# Mutating a minibinder against phosphopantetheine adenylyltransferase

The target is phosphopantetheine adenylyltransferase from *Corynebacterium efficiens*.

Target sequence: MKAVCPGSFDPITLGHLDIITRAAAQFEEVTVLVTANPNKNSGLFTVEERMDLIRRSTAHLSNVKVDTWATLLVDYTTAHGIGALVKGLRSSLDYEYELPMAQMNRRLSGVDTFFLLTDEKYGYVSSTLCKEVARYGGDVSGLLPEVVVDAVKQKYTQQ

Starting binder: MKSVTEEEFKKLSNEEKVKVMREFYKYEGIYDPPDDDEPEFENSVPYLFDFFKKQGQLPFPDNQ

Predicted starting complex, target first:
Amino acid sequence: MKAVCPGSFDPITLGHLDIITRAAAQFEEVTVLVTANPNKNSGLFTVEERMDLIRRSTAHLSNVKVDTWATLLVDYTTAHGIGALVKGLRSSLDYEYELPMAQMNRRLSGVDTFFLLTDEKYGYVSSTLCKEVARYGGDVSGLLPEVVVDAVKQKYTQQ
Amino acid sequence: MKSVTEEEFKKLSNEEKVKVMREFYKYEGIYDPPDDDEPEFENSVPYLFDFFKKQGQLPFPDNQ
Repeated sequence: MKAVCPGSFDPITLGHLDIITRAAAQFEEVTVLVTANPNKNSGLFTVEERMDLIRRSTAHLSNVKVDTWATLLVDYTTAHGIGALVKGLRSSLDYEYELPMAQMNRRLSGVDTFFLLTDEKYGYVSSTLCKEVARYGGDVSGLLPEVVVDAVKQKYTQQ
Repeated sequence: MKSVTEEEFKKLSNEEKVKVMREFYKYEGIYDPPDDDEPEFENSVPYLFDFFKKQGQLPFPDNQ
């Protein structure tokens, strides 16, 4: 069965990479799907930059590919014969948000959502936290893939 | 947040629909989407409104 890992990935974190890696071990193919709102161009990285960073971070995974989508998620999964969404849960607060989304997506298209518990060491990790830490000169090593650490530093050290 | 009827919701712009659904989530004690899920949420709001309506729950503006 094929799966999608959706998210904005601005940027991808080690928490994301852990989930993607575990999904790649369970599913025939995993698409890491960069979701975007076409009416907004806000974020640290462009969609193209995010996709490049994901590809470089997942290059060791032979059954992972990267794509982008800007409209209703289940239209993508239906068009590509994808039966599963895979998402990480860091806390019960994530679950409260994700439950109605998962139920709605199943009603609309029949796609099921699979939740993986985020590794405890990444429980506090988010793209937003990492960007804030890096913006104030903090060290994000151990939170982001190394290629992403360098890319984030370059965004905030404006030359 | 004030109540929004189905007819009123349908007339809203997508940006206004997103605001209504965020206020409904706040009223229900559901936290805002994580930043990773924000585009997915925003693209889903008409369908989320319909989903909650069919369950006997209607979105309400954040008001008290």

All structures and binding outcomes here are computed, not measured.

## 1. D36E and E42S

The first candidate mutates the binder with D36E and E42S, and its predicted hold on the target is much looser. In the starting design, our baseline, loop residue Asp36 hydrogen-bonds to the target's Ser8, Phe9 and His16, while Glu42 on helix 3 engages the target's Asn37 and Lys40. The candidate has no reliable placement, so the cause is unclear.

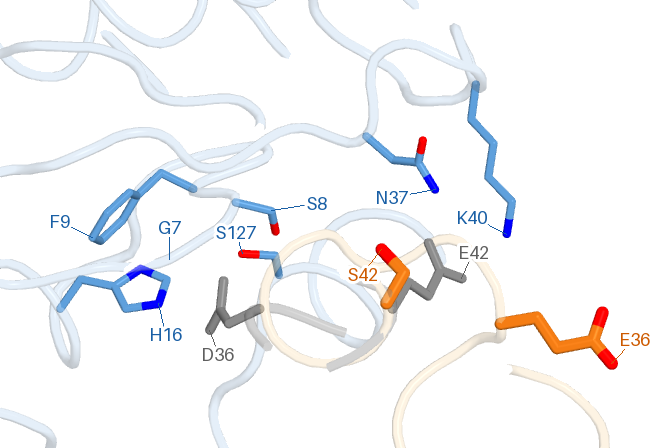
D36E and E42S overlaid on the baseline pose, with old side chains gray, new ones orange and target residues, including Ser8, His16 and Lys40, blue. Dashes in these pictures mark polar contacts in a single prediction; the text goes by what most predictions agree on, which may be fewer bonds.

## 2. Y25F and L48I

The computed verdict on Y25F with L48I is inconsequential, and the baseline stays. Binder position 25, on helix 2, still rests against the target's Tyr97, and position 48, on helix 3, still meets the target's Met101 and Met104. Both swaps plausibly preserve the nonpolar surface these contacts use.

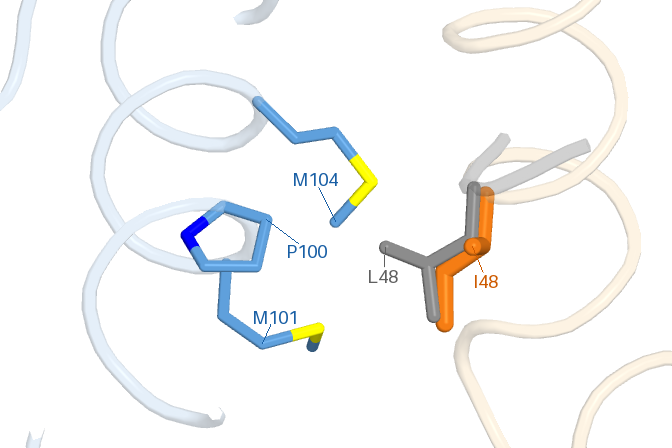
L48I beside the target's Pro100, Met101 and Met104.

## 3. Y47F and L48V

The prediction is that Y47F with L48V greatly weakens binding. In the baseline, these helix 3 neighbors cover a hydrophobic target patch of Leu72, Met101, Met104 and Leu108. The shorter valine may reach it poorly, or the tyrosine hydroxyl may matter, but the modelled complex is too uncertain to tell.

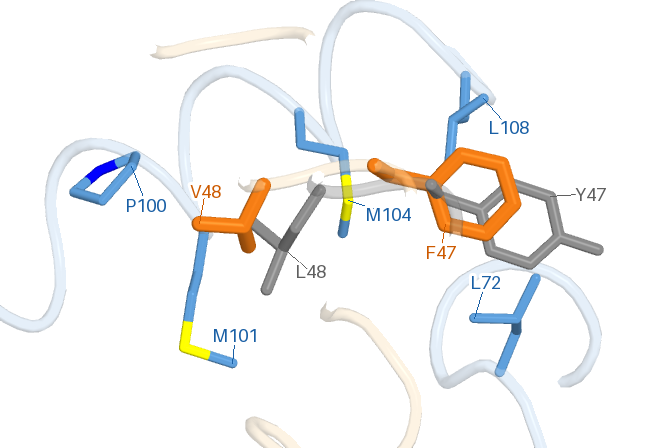
Y47F and L48V with the target's Leu72, Met101, Met104 and Leu108.

## 4. D37M and S44W

Here's the takeaway for D37M with S44W: predicted binding deteriorates sharply. On the baseline's helix 3, Asp37 lies near the target's like-charged Glu98, and Ser44 just grazes the target's Leu72, Met101 and Met104. No dependable arrangement emerges for the candidate. Tryptophan may be too bulky here, outweighing any relief of charge repulsion.

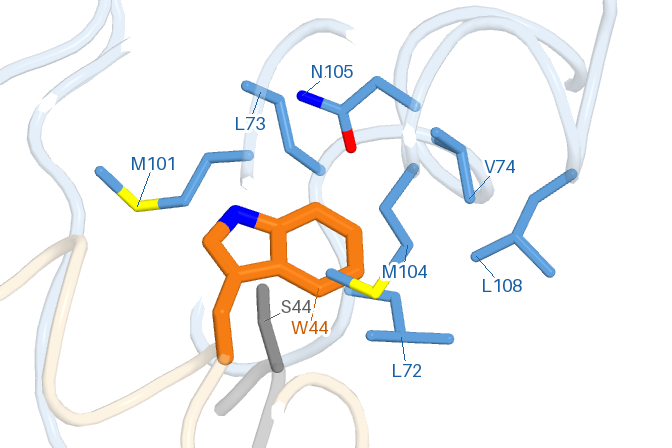
S44W among the target's Leu72, Leu73, Met101 and Met104.

## 5. P34E and S44H

With P34E and S44H, modelled affinity sinks below the baseline. The binder's His44 reaches further than serine, contacting the hydrophobic patch and hydrogen-bonding to the target's Asn105. In the binder's loop, however, Glu34 loses proline's contact with target Tyr97, and Asp36 loses its bonds to target Ser8 and Phe9. The loop's losses may outweigh the helix's gains.

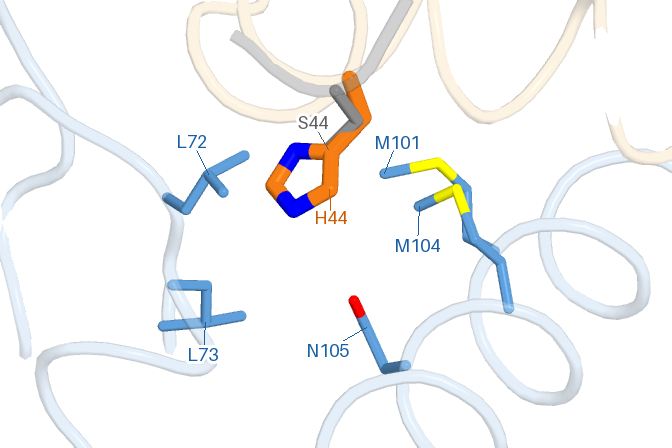
S44H with the target's Leu72, Met101, Met104 and Asn105.

## 6. D36S and F41V

Introduced into the baseline, D36S and F41V produce a large predicted loss in binding. Both shorten a binder side chain: Asp36 beside the target's Ser8 and His16, and helix 3's Phe41 against the target's Tyr97. With no trustworthy placement for the candidate, contacts cannot explain the loss.

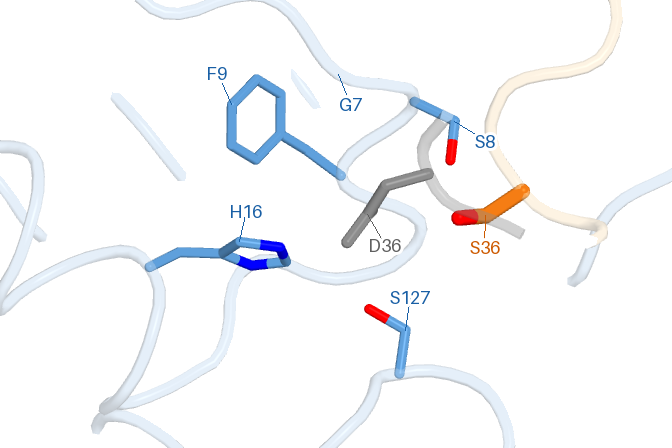
D36S overlaid on the baseline pose, near the target's Ser8, Phe9 and His16.

## 7. S44V and Y47F

The mutations are S44V and Y47F, and the expected grip is much looser. Both positions face the target's Leu72 and Met104 in the baseline, but their new contacts are uncertain. Valine branches close to the backbone and may suit helix 3 poorly, though its effect cannot be separated from that of the lost hydroxyl.

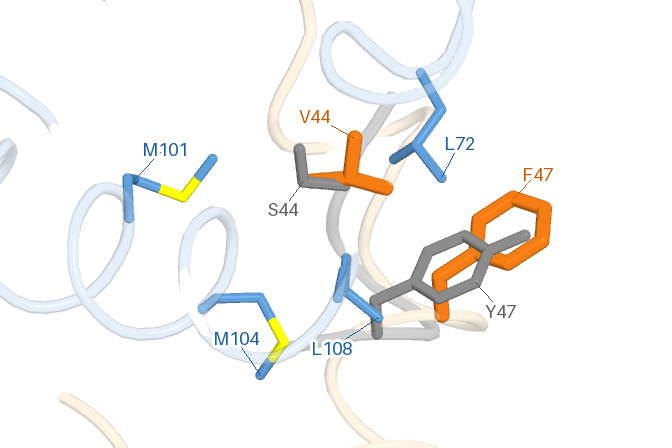
S44V and Y47F beside the target's Leu72, Met101, Met104 and Leu108.

## 8. Y31P and P39L

For Y31P with P39L, the computed verdict is strongly beneficial, and this candidate becomes the baseline. In the binder's loop, Tyr31 meets only the target's Leu93, whereas Pro31 also reaches Glu96 and Tyr97. On helix 3, Leu39 keeps proline's contacts with the target's Thr35 and Ala36 and trades Ser8 for Asn37.

Elsewhere, binder Gln55 gains a hydrogen bond to target Arg107, while binder Phe41 leaves target Tyr97. Proline may stiffen the loop, and leucine may offer a better packing surface, but neither can be credited alone.

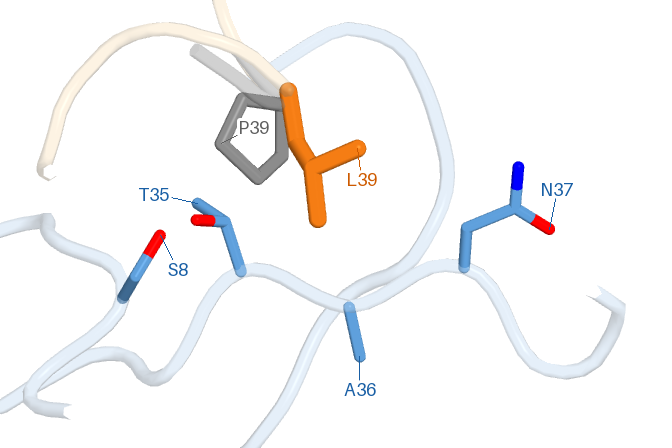
P39L with the target's Ser8, Thr35, Ala36 and Asn37.

## 9. L48E and F52M

The expectation is that L48E with F52M weakens binding severely. On helix 3, Glu48 keeps leucine's contact with the target's Met104 but loses Met101, and Met52 only brushes the target's Pro100, where phenylalanine sits snugly. Placing a charge against this greasy surface is probably costly, because the carboxylate must shed water without gaining a partner.

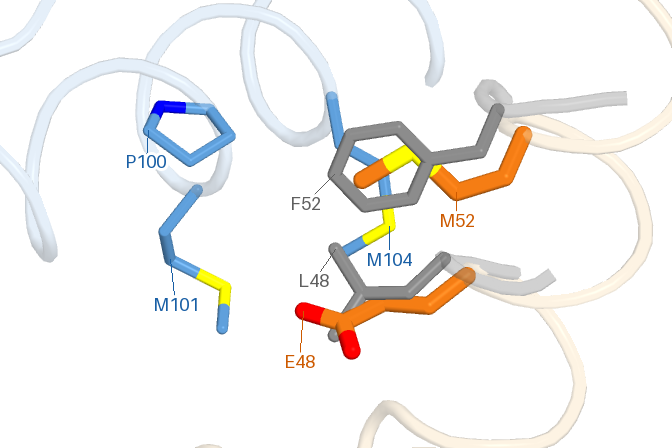
L48E and F52M facing the target's Pro100, Met101 and Met104.

## 10. P31K and L39D

The takeaway for P31K with L39D is that predicted binding deteriorates. The binder's Lys31 retains only target Leu93 from proline's contacts. Its Asp39 gives up target Ala36, but hydrogen-bonds to Ser8 and Asn37 and forms a salt bridge with Lys40. These polar links compete with water and may not repay the lost packing.

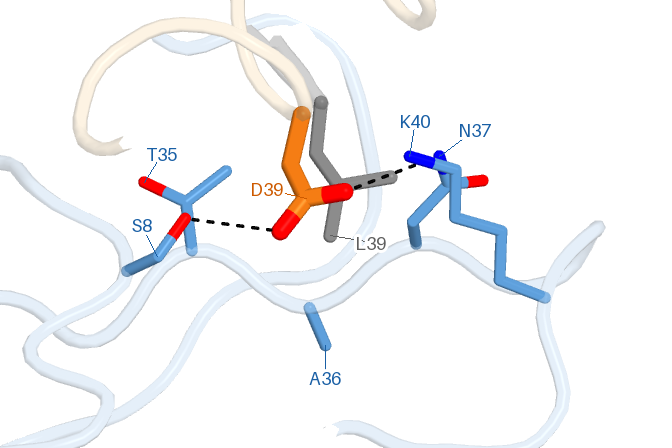
L39D among the target's Ser8, Thr35, Asn37 and Lys40.

## 11. D36H and Y47F

With D36H and Y47F, computed affinity falls below the baseline. The binder's Phe47 keeps all of tyrosine's packing partners. Its His36, though, abandons aspartate's bonds to the target's Ser8, Phe9 and His16 and turns to Tyr97, which the binder's Pro31 and Pro34 no longer touch. The rearranged loop looks the likelier cause.

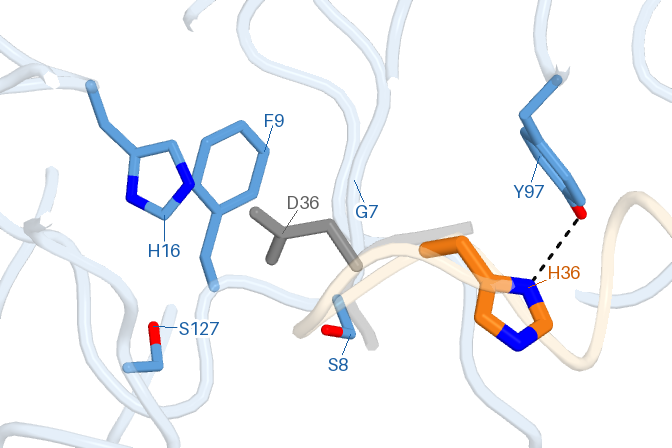
D36H with the target's Ser8, Phe9, His16 and Tyr97.

## 12. Y25H and P33Y

Added to the baseline, Y25H and P33Y produce a steep loss in modelled binding. Both original residues lean on the target's Tyr97. The binder now sits differently, with its His25 at target Glu132 and its Tyr33 against target Gly43, Leu44 and Lys131. This suggests that the packing around Tyr97 helps position the whole binder.

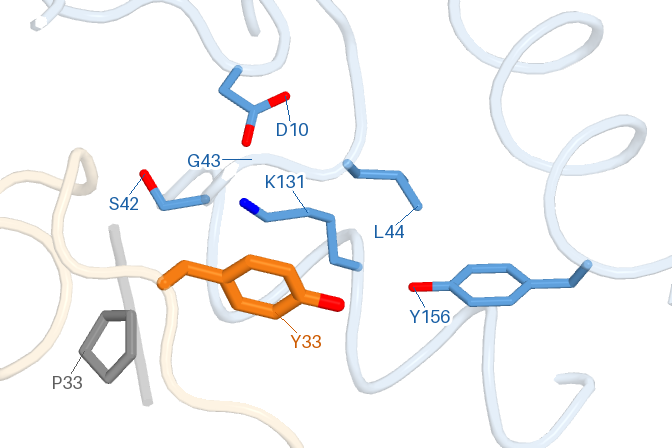
P33Y near the target's Gly43, Leu44 and Lys131, with the old binder overlaid on the new pose.

## 13. P31Y and D32L

This candidate carries P31Y and D32L, and its predicted hold is far looser. Restoring the binder's Tyr31 gives up proline's contacts with the target's Glu96 and Tyr97. The binder's Leu32 presses on Tyr97, which aspartate only skims, and its Phe41 returns there, but its Tyr25 and Pro34 pull away. This fits a loop-shaping role for Pro31, though D32L could also be responsible.

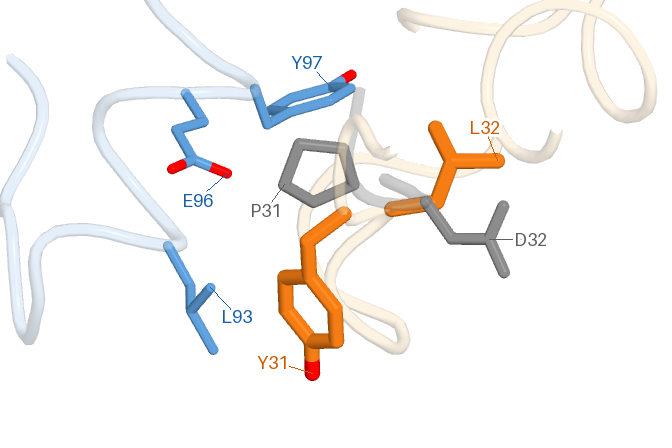
P31Y and D32L beside the target's Leu93, Glu96 and Tyr97.

## 14. P34V and S44L

The modelled verdict on P34V with S44L is roughly neutral, so neither is kept. The binder's Leu44 extends serine's contact with target Met101 to Leu72 and Met104. Meanwhile, its Val34 loses proline's contact with target Tyr97, and its Asp36 loses the backbone-to-backbone bond with target Ser8. Better helix packing and a poorer loop fit may cancel out.

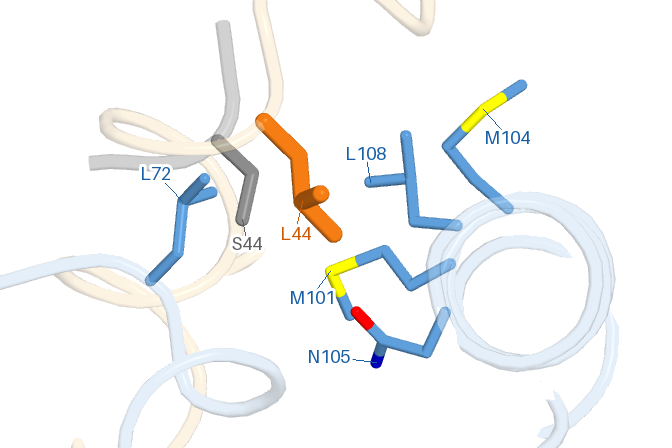
S44L among the target's Leu72, Met101 and Met104.

## 15. P34Y and Y47W

The prediction is that P34Y with Y47W weakens binding drastically. Larger rings replace the binder's Pro34, against target Tyr97, and its Tyr47, against target Leu72, Met104 and Leu108. Crowding is plausible, but the candidate's position is too uncertain to confirm it.

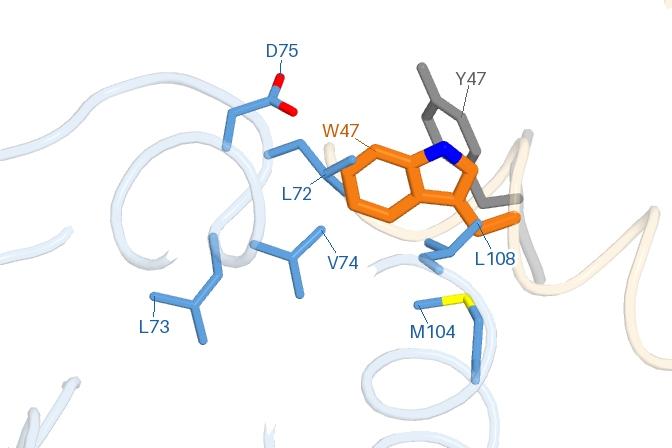
Y47W overlaid on the baseline pose, near the target's Leu72, Met104 and Leu108.

## 16. D36G and Q55D

Here's the takeaway for D36G with Q55D: predicted binding improves, and both are kept. Of aspartate's contacts, the binder's Gly36 retains only the backbone-to-backbone bond with target Ser8. In another binder loop, Asp55 loses glutamine's bond to target Arg107.

The gains appear elsewhere: binder Asp35 now meets target Ser126 and bonds to the backbone of Ser127, and binder Ser44 reaches target Met104. Glycine's flexibility may let the loop settle better, although the two mutations are not tested separately.

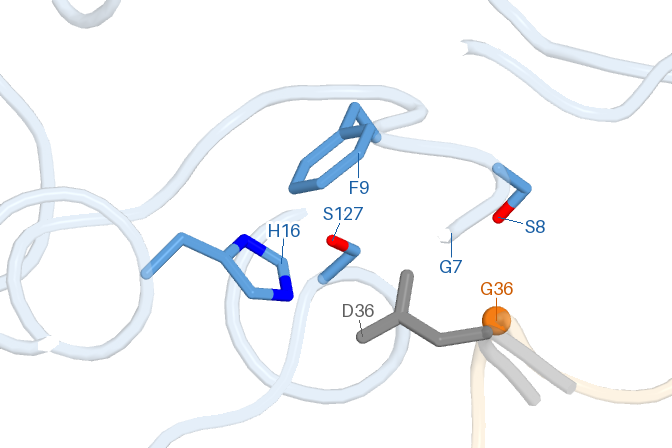
D36G with the target's Ser8, Phe9, His16 and Ser127.

## What this target wants from a binder

The best design is candidate 16, which carries Y31P, D36G, P39L and Q55D and is predicted to bind far better than the start.

Final binder: MKSVTEEEFKKLSNEEKVKVMREFYKYEGIPDPPDGDELEFENSVPYLFDFFKKDGQLPFPDNQ

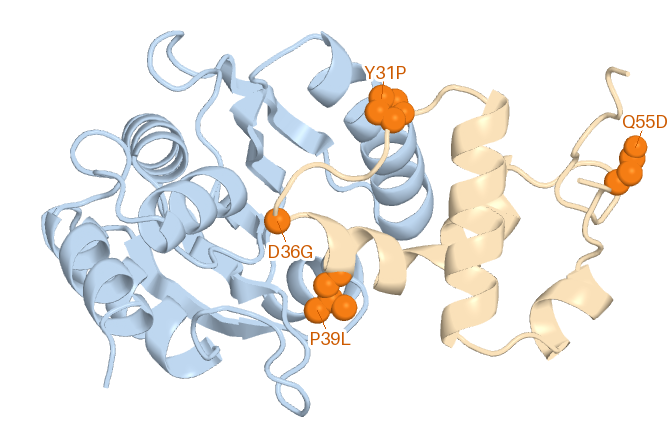
The final complex, with the target pale blue, the binder pale orange and side chains that differ from the start as orange spheres.

The predictions favor nonpolar side chains at binder positions 47, 48, 51 and 52, covering the target's Leu72, Pro100, Met101, Met104 and Leu108. Leucine or isoleucine suits position 48. Earlier on that helix, the best design sets Leu39 against target Thr35, Ala36 and Asn37, pairs acidic Asp37 and Glu40 with target Lys87, and bonds Asn43 to the target's backbone.

They also favor surrounding the target's Tyr97 with an aromatic ring at binder position 25 and prolines at 31, 33 and 34. The loop continues with Asp35 bonding to target Ser127 and Thr128, and a glycine at 36 bonding to target Ser8.

Since every mutation comes paired, the warnings are tentative. The predictions disfavor charge at binder positions 31, 39 and 48, tryptophan at 44 or 47, and tyrosine in place of the loop prolines. Extra contacts appear to bring little when they cost the loop its fit around the target's Tyr97.